# A nanobody against cilia- and flagella-associated protein 20

A surface that mixes charged and nonpolar groups poses a double problem: a binder must cover the nonpolar parts while supplying partners for the charges it takes out of water. This site on cilia- and flagella-associated protein 20, from Eimeriidae, is such a surface. Its strands carry arginines, a lysine and a glutamate, and the adjoining loops expose proline, leucine and phenylalanine. All structures and binding outcomes described here were computed, not measured.

Target sequence: MLPAFQSGYISILYSVGSHPLQLWARREGGGSSITKKRDDALGTTAIELRGPVPACHICCPPDPEKALGVTLPVIVLLVKNLNKLFSFEVQTVDSKGVKRRFRASNFQKTARIKPYLCTMPLRMDCGWVYVHLNLADLTRKAFGTNYVQTSRVQVHANCRLKRIFFAEYPFREDQLPEELRLPIEDITS

Starting nanobody (VHH): QVQLVESGGGLVQAGDSLRLSCAASGRTSSDGMSGWFRQALGKEREFVAVILLSGGSTYYTDSVKGRFTISRDNAKNTVYLQMNSLKPEDTAVYYCARDKDGDYNLDADRDEDAYWGQGTQVTVSS

This is the structural model for those sequences.
């Protein structure tokens, strides 16, 4: 259980180490894979989800009856664009106690707001990128209520992941602690 | 409310072909995903194929790639699965699914984000 007051950063996935998916349940349907791979551009290991989006995902926390309870409002994925279909979803609770789901995908052209689900297009540059959502801003704009906490995160194929974390405020990349940054790519090499 | 009706299943021999149809009725979106899942006796439901309704891009599980083709007819609001070179391992109940309101919500493990048909049996004898 996380403390009632949270600040700074809270990490829920880090690709390095012996058990990087310890906090996650996995679904590896036919034709898909979830593996640890060395990524040359990253210079270290990444978690790769590959396959059809409907067949392949990871979900945190692994117990469907439990919730994360993260109150920090900015979720950040350090993720590699594989030029294939990709999506992720964040389940939240708002100030009226209502579960609100936010799904982002690169195969959707327009946003759609329903009472319990907001789906939105995700545009990603080539290679490794920061993908982030300001859940407080989105909750206000989509539902007219205030964000309280994140209860679950689900990430589908296709991607490579270095880290997933929550932040207290929107950020510029140079403001992040070094361990939360992507390496600077040297184009001249 | 959207209803999906599968048809075209049956008993065939290995090497035969079948064509499954999934007709959608009610208020449907021109966006989103539609596709096929299958469940063999005693096994979990598994992904087979999906088509993006607006762009026509298609994706398949590895075991059917090159043998099965998913397609659509937007005028008839129908999605098809052409199944060639059928094998006994393809024996299953085939379910079509369509995400709700073009929300791109198809997921093998989550029923609530999609409309589902009642299923059609495909049996392939050796």
């Amino acid at each position: 259980m996380l403390p009632a007051f949270q600040s700074g950063y809270i990490s829920i996935l880090y690709s390095v180490g012996s058990h990087p998916l310890q906090l996650w349940a996995r679904r590896e349907g036919g034709g898909s894979s979830i593996t640890k791979k060395r990524d040359d551009a990253l210079g270290t290991t990444a978690i790769e989800l590959r396959g059809p989006v409907p067949a392949c995902h990871i979900c945190c926390p692994p117990d469907p009856e439990k919730a994360l309870g993260v109150t920090l409002p900015v979720i950040v994925l350090l993720v590699k664009n594989l030029n294939k279909l990709f999506s992720f979803e964040v389940q939240t609770v708002d100030s009226k106690g209502v579960k609100r789901r936010f799904r982002a995908s690169n195969f959707q052209k327009t946003a759609r707001i329903k009472p319990y689900l907001c789906t939105m297009p995700l545009r990603m540059d080539c290679g490794w990128v920061y993908v982030h959502l300001n859940l407080a801003d989105l909750t206000r704009k989509a539902f007219g209520t205030n964000y309280v906490q994140t209860s679950r995160v689900q990430v589908h194929a296709n991607c490579r992941l270095k880290r997933i974390f929550f932040a207290e405020y929107p950020f510029r990349e140079d403001q992040l602690p070094e361990e939360l940054r992507l390496p600077i790519e040297d184009i001249t090499s | 409310q959207v209803q999906l009706v599968e048809s075209g299943g049956g008993l065939v021999q290995a090497g035969d072909s079948l064509r499954l149809s999934c007709a959608a009725s009610g208020r449907t979106s021109s966006d989103g995903m539609s596709g096929w899942f299958r469940q063999a006796l005693g096994k979990e439901r598994e992904f087979v194929a999906v088509i993006l309704l607006s762009g026509g891009s298609t994706y398949y599980t590895d075991s059917v790639k090159g043998r099965f083709t998913i397609s659509r007819d937007n005028a008839k609001n129908t999605v098809y699965l052409q199944m060639n070179s059928l094998k006994p391992e393809d024996t299953a109940v085939y379910y079509c699914a369509r995400d709700k309101d073009g929300d791109y919500n198809l997921d093998a493990d989550r029923d609530e984000d999609a409309y589902w048909g009642q299923g059609t049996q495909v049996t392939v004898s050796s």

Residues are numbered sequentially along each chain, without an antibody numbering scheme. At the start, CDR3 met the target's charged strands and, along with CDR1, CDR2 and the framework, reached its loops. Each round mutated the parent, the best nanobody so far, and was judged against it.

## 1. L52F/L106Y

Binder L52, in CDR2, rested against target L85, and L106, in CDR3, against target P54. With both leucines made aromatic, predicted binding was weaker.

F52 reached target F107 as well as L85, but Y106 only grazed P54, and CDR3 lost its salt bridge from D101 to target K114. The tyrosine may have fitted poorly, although the two mutations could not be separated.

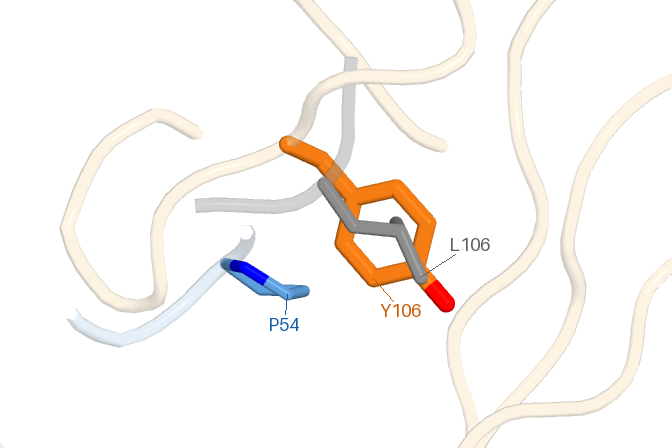
L106Y beside target P54, with the old side chain gray, the new one orange and target residues blue. Throughout, dashed lines are the polar contacts of just the one model drawn; the text counts only contacts that most of the models share.

## 2. L106I

The leucine on target P54 was next exchanged for its isomer alone. The modelled interface deteriorated.

I106 scarcely reached the proline, and a new backbone hydrogen bond from binder K100 to target K114 did not compensate. Isoleucine branches closer to the backbone than leucine, so shape probably mattered here as well as hydrophobicity.

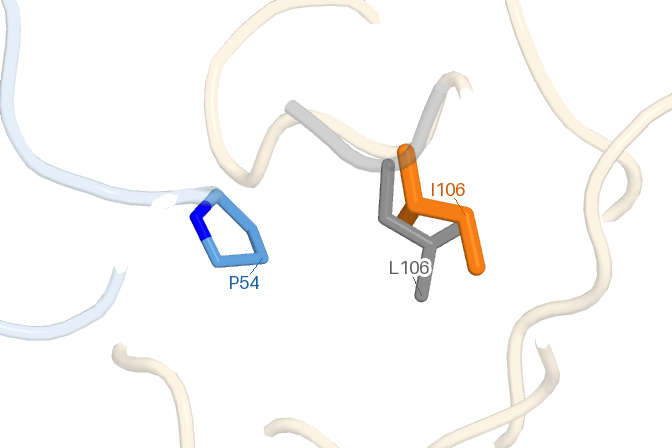
L106I and target P54.

## 3. L52I/D107H

Binder L52 lay on target L85, while D107, in CDR3, hydrogen-bonded to target Q154. The double mutant was expected to be a weaker binder.

I52 made little contact with L85, and H107 lay against target H156 without the bond to Q154. Its neighbours also let go of target P54, L106 losing its packing and A108 its backbone hydrogen bond. The bulkier histidine may have displaced this stretch of CDR3.

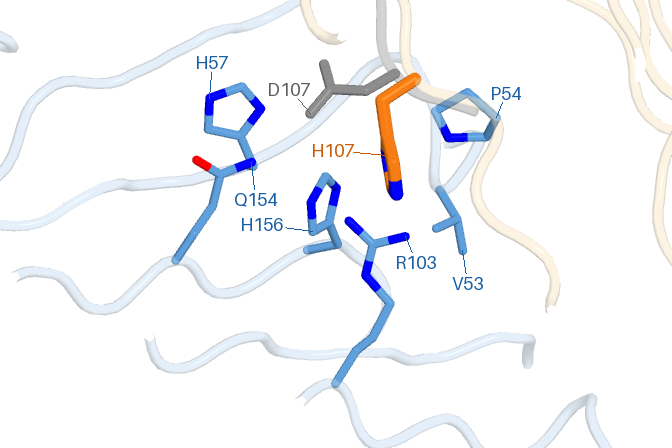
D107H among target P54, H57, Q154 and H156.

## 4. Y104F/L106T

In CDR3, Y104 leaned on target F107 and Q108, and L106 on target P54. The predicted effect of replacing them was negative.

No reliable pose emerged, so the new contacts could not be read. Threonine shares isoleucine's early branch and is more polar, which makes it a plausible cause, but loss of the tyrosine hydroxyl could have contributed.

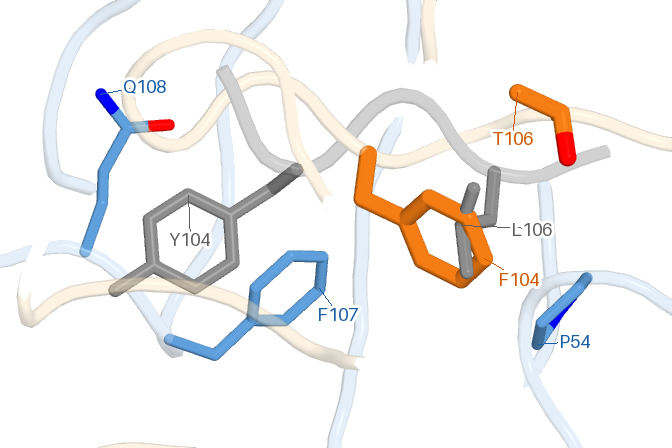
Y104F/L106T with target P54, F107 and Q108.

## 5. L52N

The CDR2 leucine on target L85 became an amide of similar size. Predicted binding weakened.

N52 found no stable contact, binder M33 left target F107, and the backbone bond between binder A108 and target P54 disappeared. A polar amide probably gained too little from this nonpolar patch to pay for shedding its water.

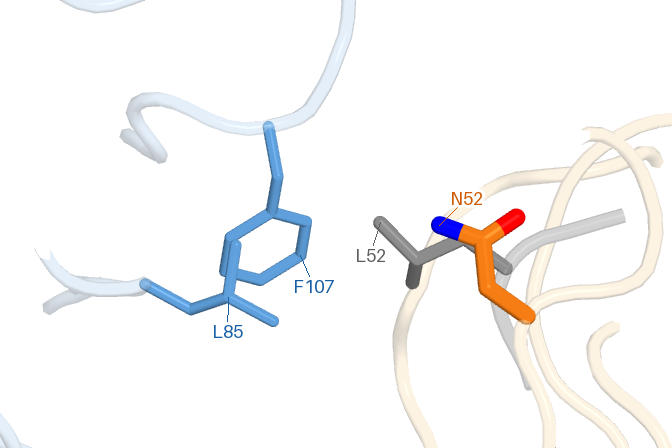
L52N near target L85 and F107.

## 6. D101E/Y104V

Binder D101 formed a salt bridge with target K114 and a backbone hydrogen bond to R112, while Y104 covered target F107 and Q108. These CDR3 mutations left predicted binding about the same, and the parent was kept.

E101 preserved the salt bridge but not the bond to R112. V104 still touched F107 and bonded through its backbone to target R103. An aromatic ring at 104 therefore seemed dispensable, unless a gain masked its loss.

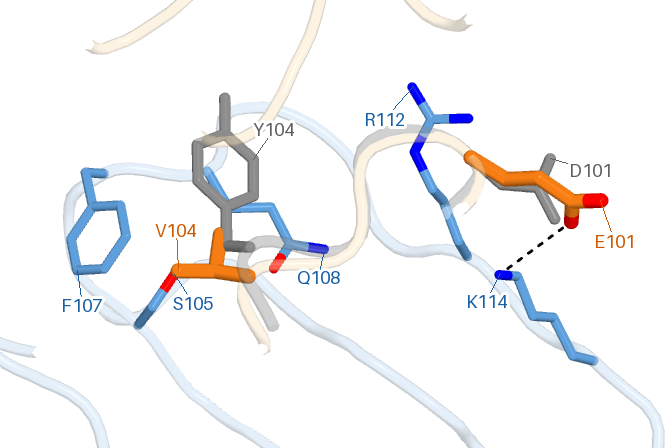
D101E/Y104V with target F107, Q108, R112 and K114.

## 7. M33F

M33, in CDR1, touched target F107. With phenylalanine in its place the modelled interface improved, and this variant became the parent.

F33 spanned target V53, P54, L85 and F107, although framework residues F37 and F47 lost contact with P54. The broad ring probably helped by bridging the nonpolar faces of several loops.

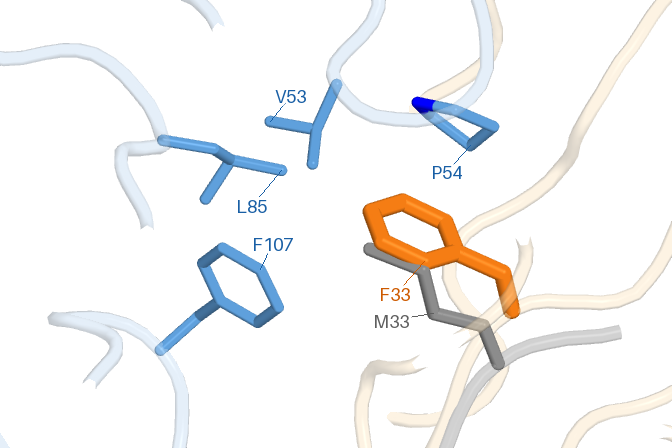
F33, from M33F, among target V53, P54, L85 and F107.

## 8. N105D

Binder N105, in CDR3, lay against target R103 and hydrogen-bonded to it. Turning the amide into a carboxylate had a strongly negative predicted effect.

D105 formed salt bridges with target R101 and R103, but it also came close to target E89, and binder D107 lost its bond to Q154. Repulsion and the cost of desolvating another charge in an already acidic CDR3 probably outweighed the new ion pairs.

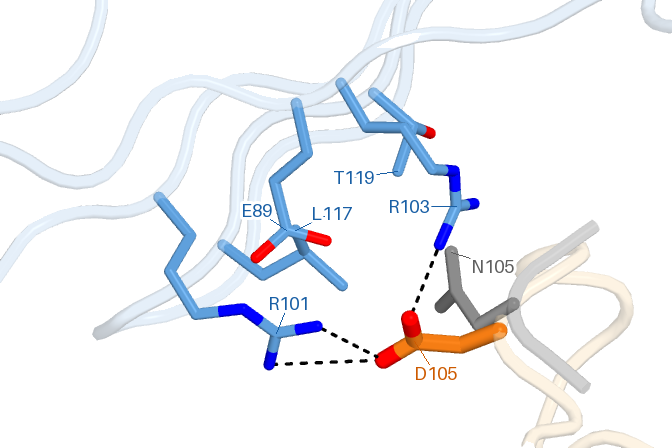
N105D with target E89, R101 and R103.

## 9. F33M/A108I

Binder F33 covered the target's nonpolar loop residues, and A108, in CDR3, made a backbone-to-backbone hydrogen bond with target P54. Predicted binding was much stronger, and both mutations were carried forward.

I108 kept the backbone bond and added packing against target R27, while M33 touched P54 and L85. Because restoring methionine left A108I as the only difference from the starting nanobody, the gain could be traced to isoleucine. It probably covered the aliphatic stem of the arginine, which alanine had not reached.

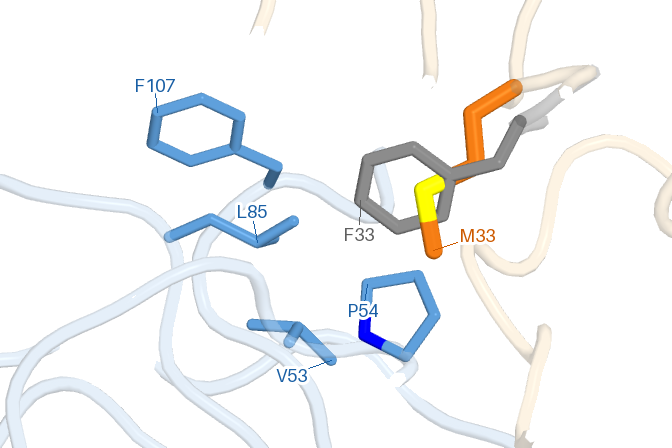
F33M beside target V53, P54, L85 and F107.

## 10. D101E/D107A

In this parent, D101 engaged target R112 and K114, and D107 bonded to target Q154 while resting on H156. The modelled interface deteriorated sharply.

The nanobody shifted on the target. E101 kept only a glancing contact with R112, and A107 moved onto target F107. Since D101E had been tolerated in round 6, suspicion fell on the loss of D107, though the parent and the accompanying mutation both differed.

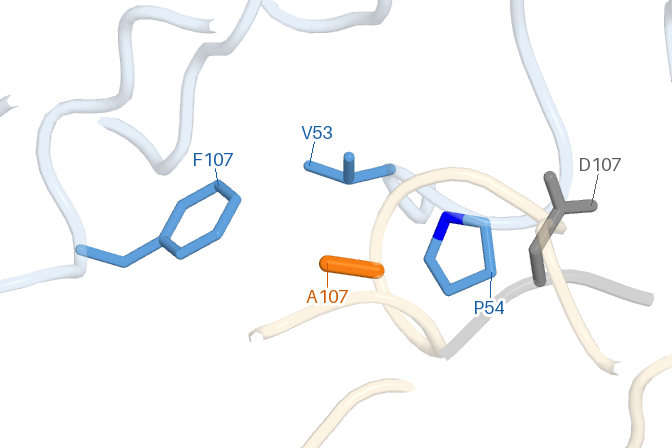
D107A with target V53, P54 and F107, the old binder overlaid on the new pose.

## 11. Y104R/D107G

Binder Y104 now contacted target L85, F107 and Q108, with a backbone bond to R103, and D107 held target Q154 and H156. This variant was expected to be a far weaker binder.

The model gave no dependable pose. Adding a positive charge and removing a negative one may both have been unfavourable beside so many target arginines, but neither was tested alone.

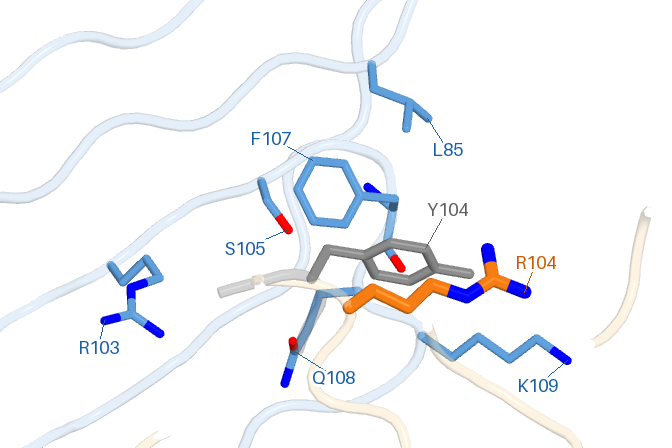
Y104R near target L85, R103, F107 and Q108.

## 12. N105G

Glycine replaced the CDR3 asparagine that lay on target R103 and hydrogen-bonded to it. The predicted effect was positive, and G105 passed into the parent.

G105 hardly touched R103, but binder G102 gained a backbone bond to target R112 and M33 regained target F107. Other contacts were lost, so the balance did not clearly explain the result. Glycine's backbone freedom may have let the loop settle more comfortably.

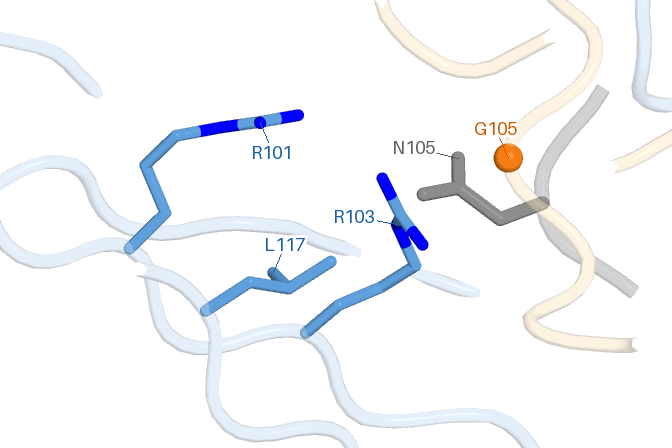
N105G with target R101, R103 and L117.

## 13. Y59Q/Y104N

Y59, in CDR2, sat on target L85, and Y104 on target F107 and Q108. With both tyrosines replaced by amides, predicted binding was stronger, and the pair was retained.

Q59 lay against target P52 and hydrogen-bonded to the backbone of V53. N104 still touched target F107, which binder L52 now reached too. Glutamine's bond to the loop backbone was a plausible source of the gain, but either mutation could have been responsible.

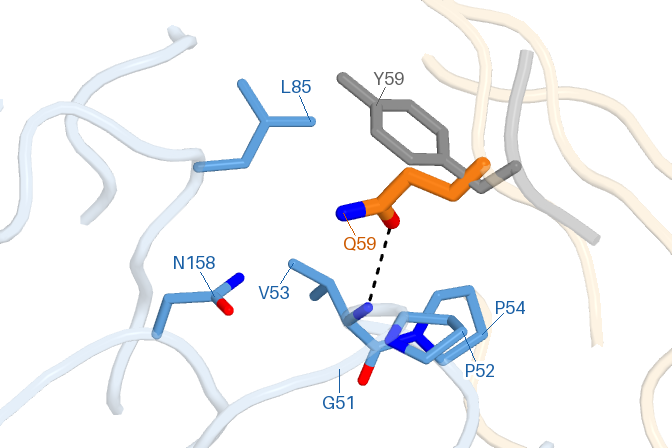
Y59Q with target P52, V53 and L85.

## 14. D101Y/D107T

Binder D101 paired with target K114 and bonded to R112, while D107 met target Q154 and H156. Removing both CDR3 acids made predicted binding much weaker.

Y101 hydrogen-bonded to R112 and K114 but could form no salt bridge. T107 kept H156 and lost Q154, and binder L106 and I108 came away from target P54. As in round 3, replacing D107 coincided with release of the proline, suggesting that the aspartate helped to position this segment.

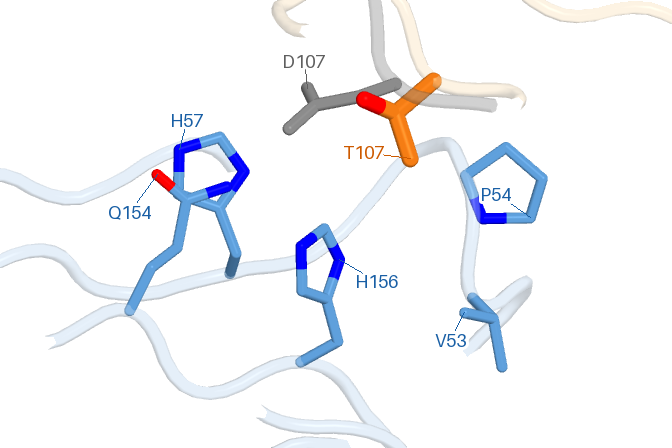
D107T among target P54, H57, Q154 and H156.

## 15. L52I

Binder L52, now touching target L85 and F107, was changed to isoleucine alone. The modelled interface was essentially no better or worse, so leucine stayed.

I52 preserved the same contacts. This patch apparently accepted either aliphatic shape, which pointed to D107H as the likelier liability in round 3, albeit in a different parent.

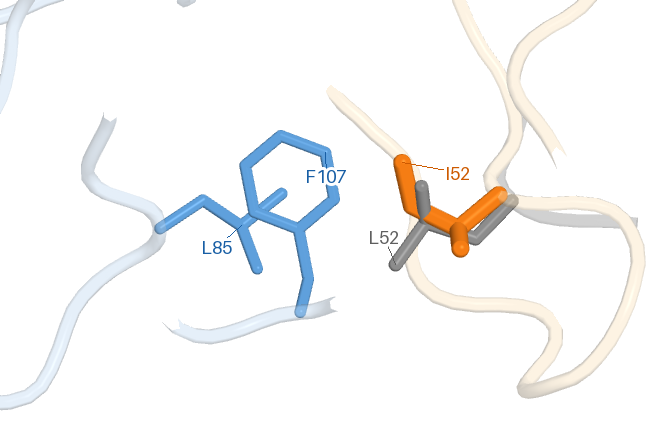
L52I against target L85 and F107.

## 16. D103Y/G105L

Binder D103, in CDR3, formed salt bridges with target R112 and K114, touched L117 and T119, and bonded through its backbone to R103. G105 merely brushed that arginine. The predicted effect of enlarging both was neutral, and the parent stood.

Y103 gave up the salt bridges but kept the backbone bond and L117, while L105 packed against target V53, R103 and H156. Binder D101 picked up a salt bridge to R112. New packing may have offset the lost charge.

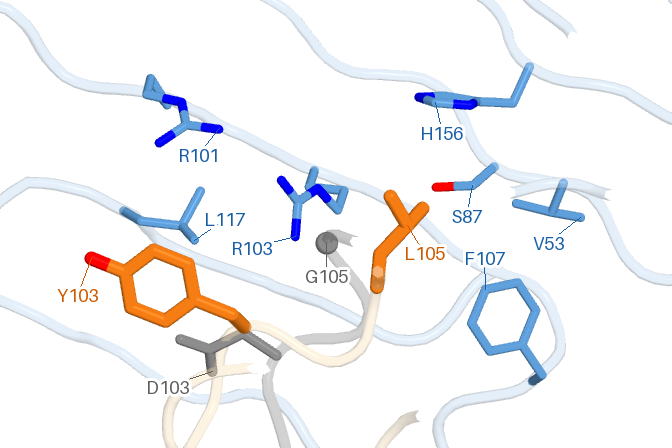
D103Y/G105L with target V53, R103, L117 and H156.

## What the target asks of a binder

The best design came from round 13 and differed from the start by Y59Q/Y104N/G105/I108, the last two introduced by N105G and A108I. It had a confidently modelled interface and was predicted to bind much more strongly than the starting nanobody.

Final nanobody: QVQLVESGGGLVQAGDSLRLSCAASGRTSSDGMSGWFRQALGKEREFVAVILLSGGSTQYTDSVKGRFTISRDNAKNTVYLQMNSLKPEDTAVYYCARDKDGDNGLDIDRDEDAYWGQGTQVTVSS

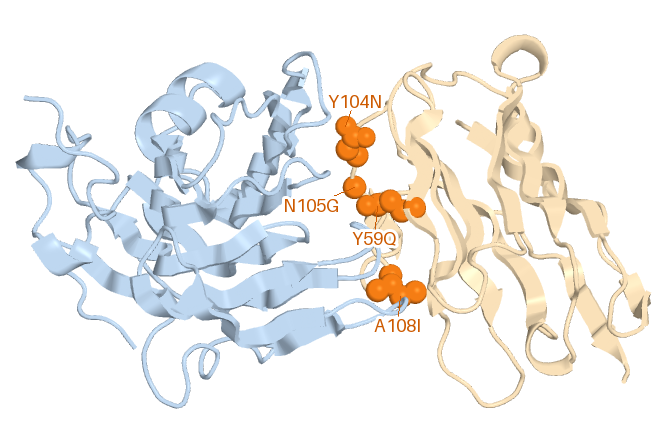
The final complex, with the target pale blue, the binder pale orange and the side chains changed from the start as orange spheres.

The predictions favored nonpolar cover for the target's loops. Binder position 106 did best with leucine on target P54, and 108 with isoleucine against target R27 and its backbone bonded to P54. Position 52 suited leucine or isoleucine on target L85 and F107. At 33, phenylalanine helped before I108 was present, but the best design kept methionine. Positions 59 and 104 did not need aromatic rings, and amides there were favored as a pair.

On the strands, the predictions favored keeping aspartate at binder position 107, beside target Q154 and H156. Every variant lacking it fared worse, though each carried a second mutation. The best design also kept acids at 101 and 103 facing target R112 and K114, with the one at 103 replaceable alongside G105L. Its ion pairs from D109 to target R27, R110 to target E89, and D113 to target R101 and R103 were never tested by mutation.

Position 105 did best with glycine, and an acid there, near target E89, was strongly disfavored despite its salt bridges. The predictions also argued against a polar amide at 52, early branching at 106, and changes that pulled CDR3 away from target P54.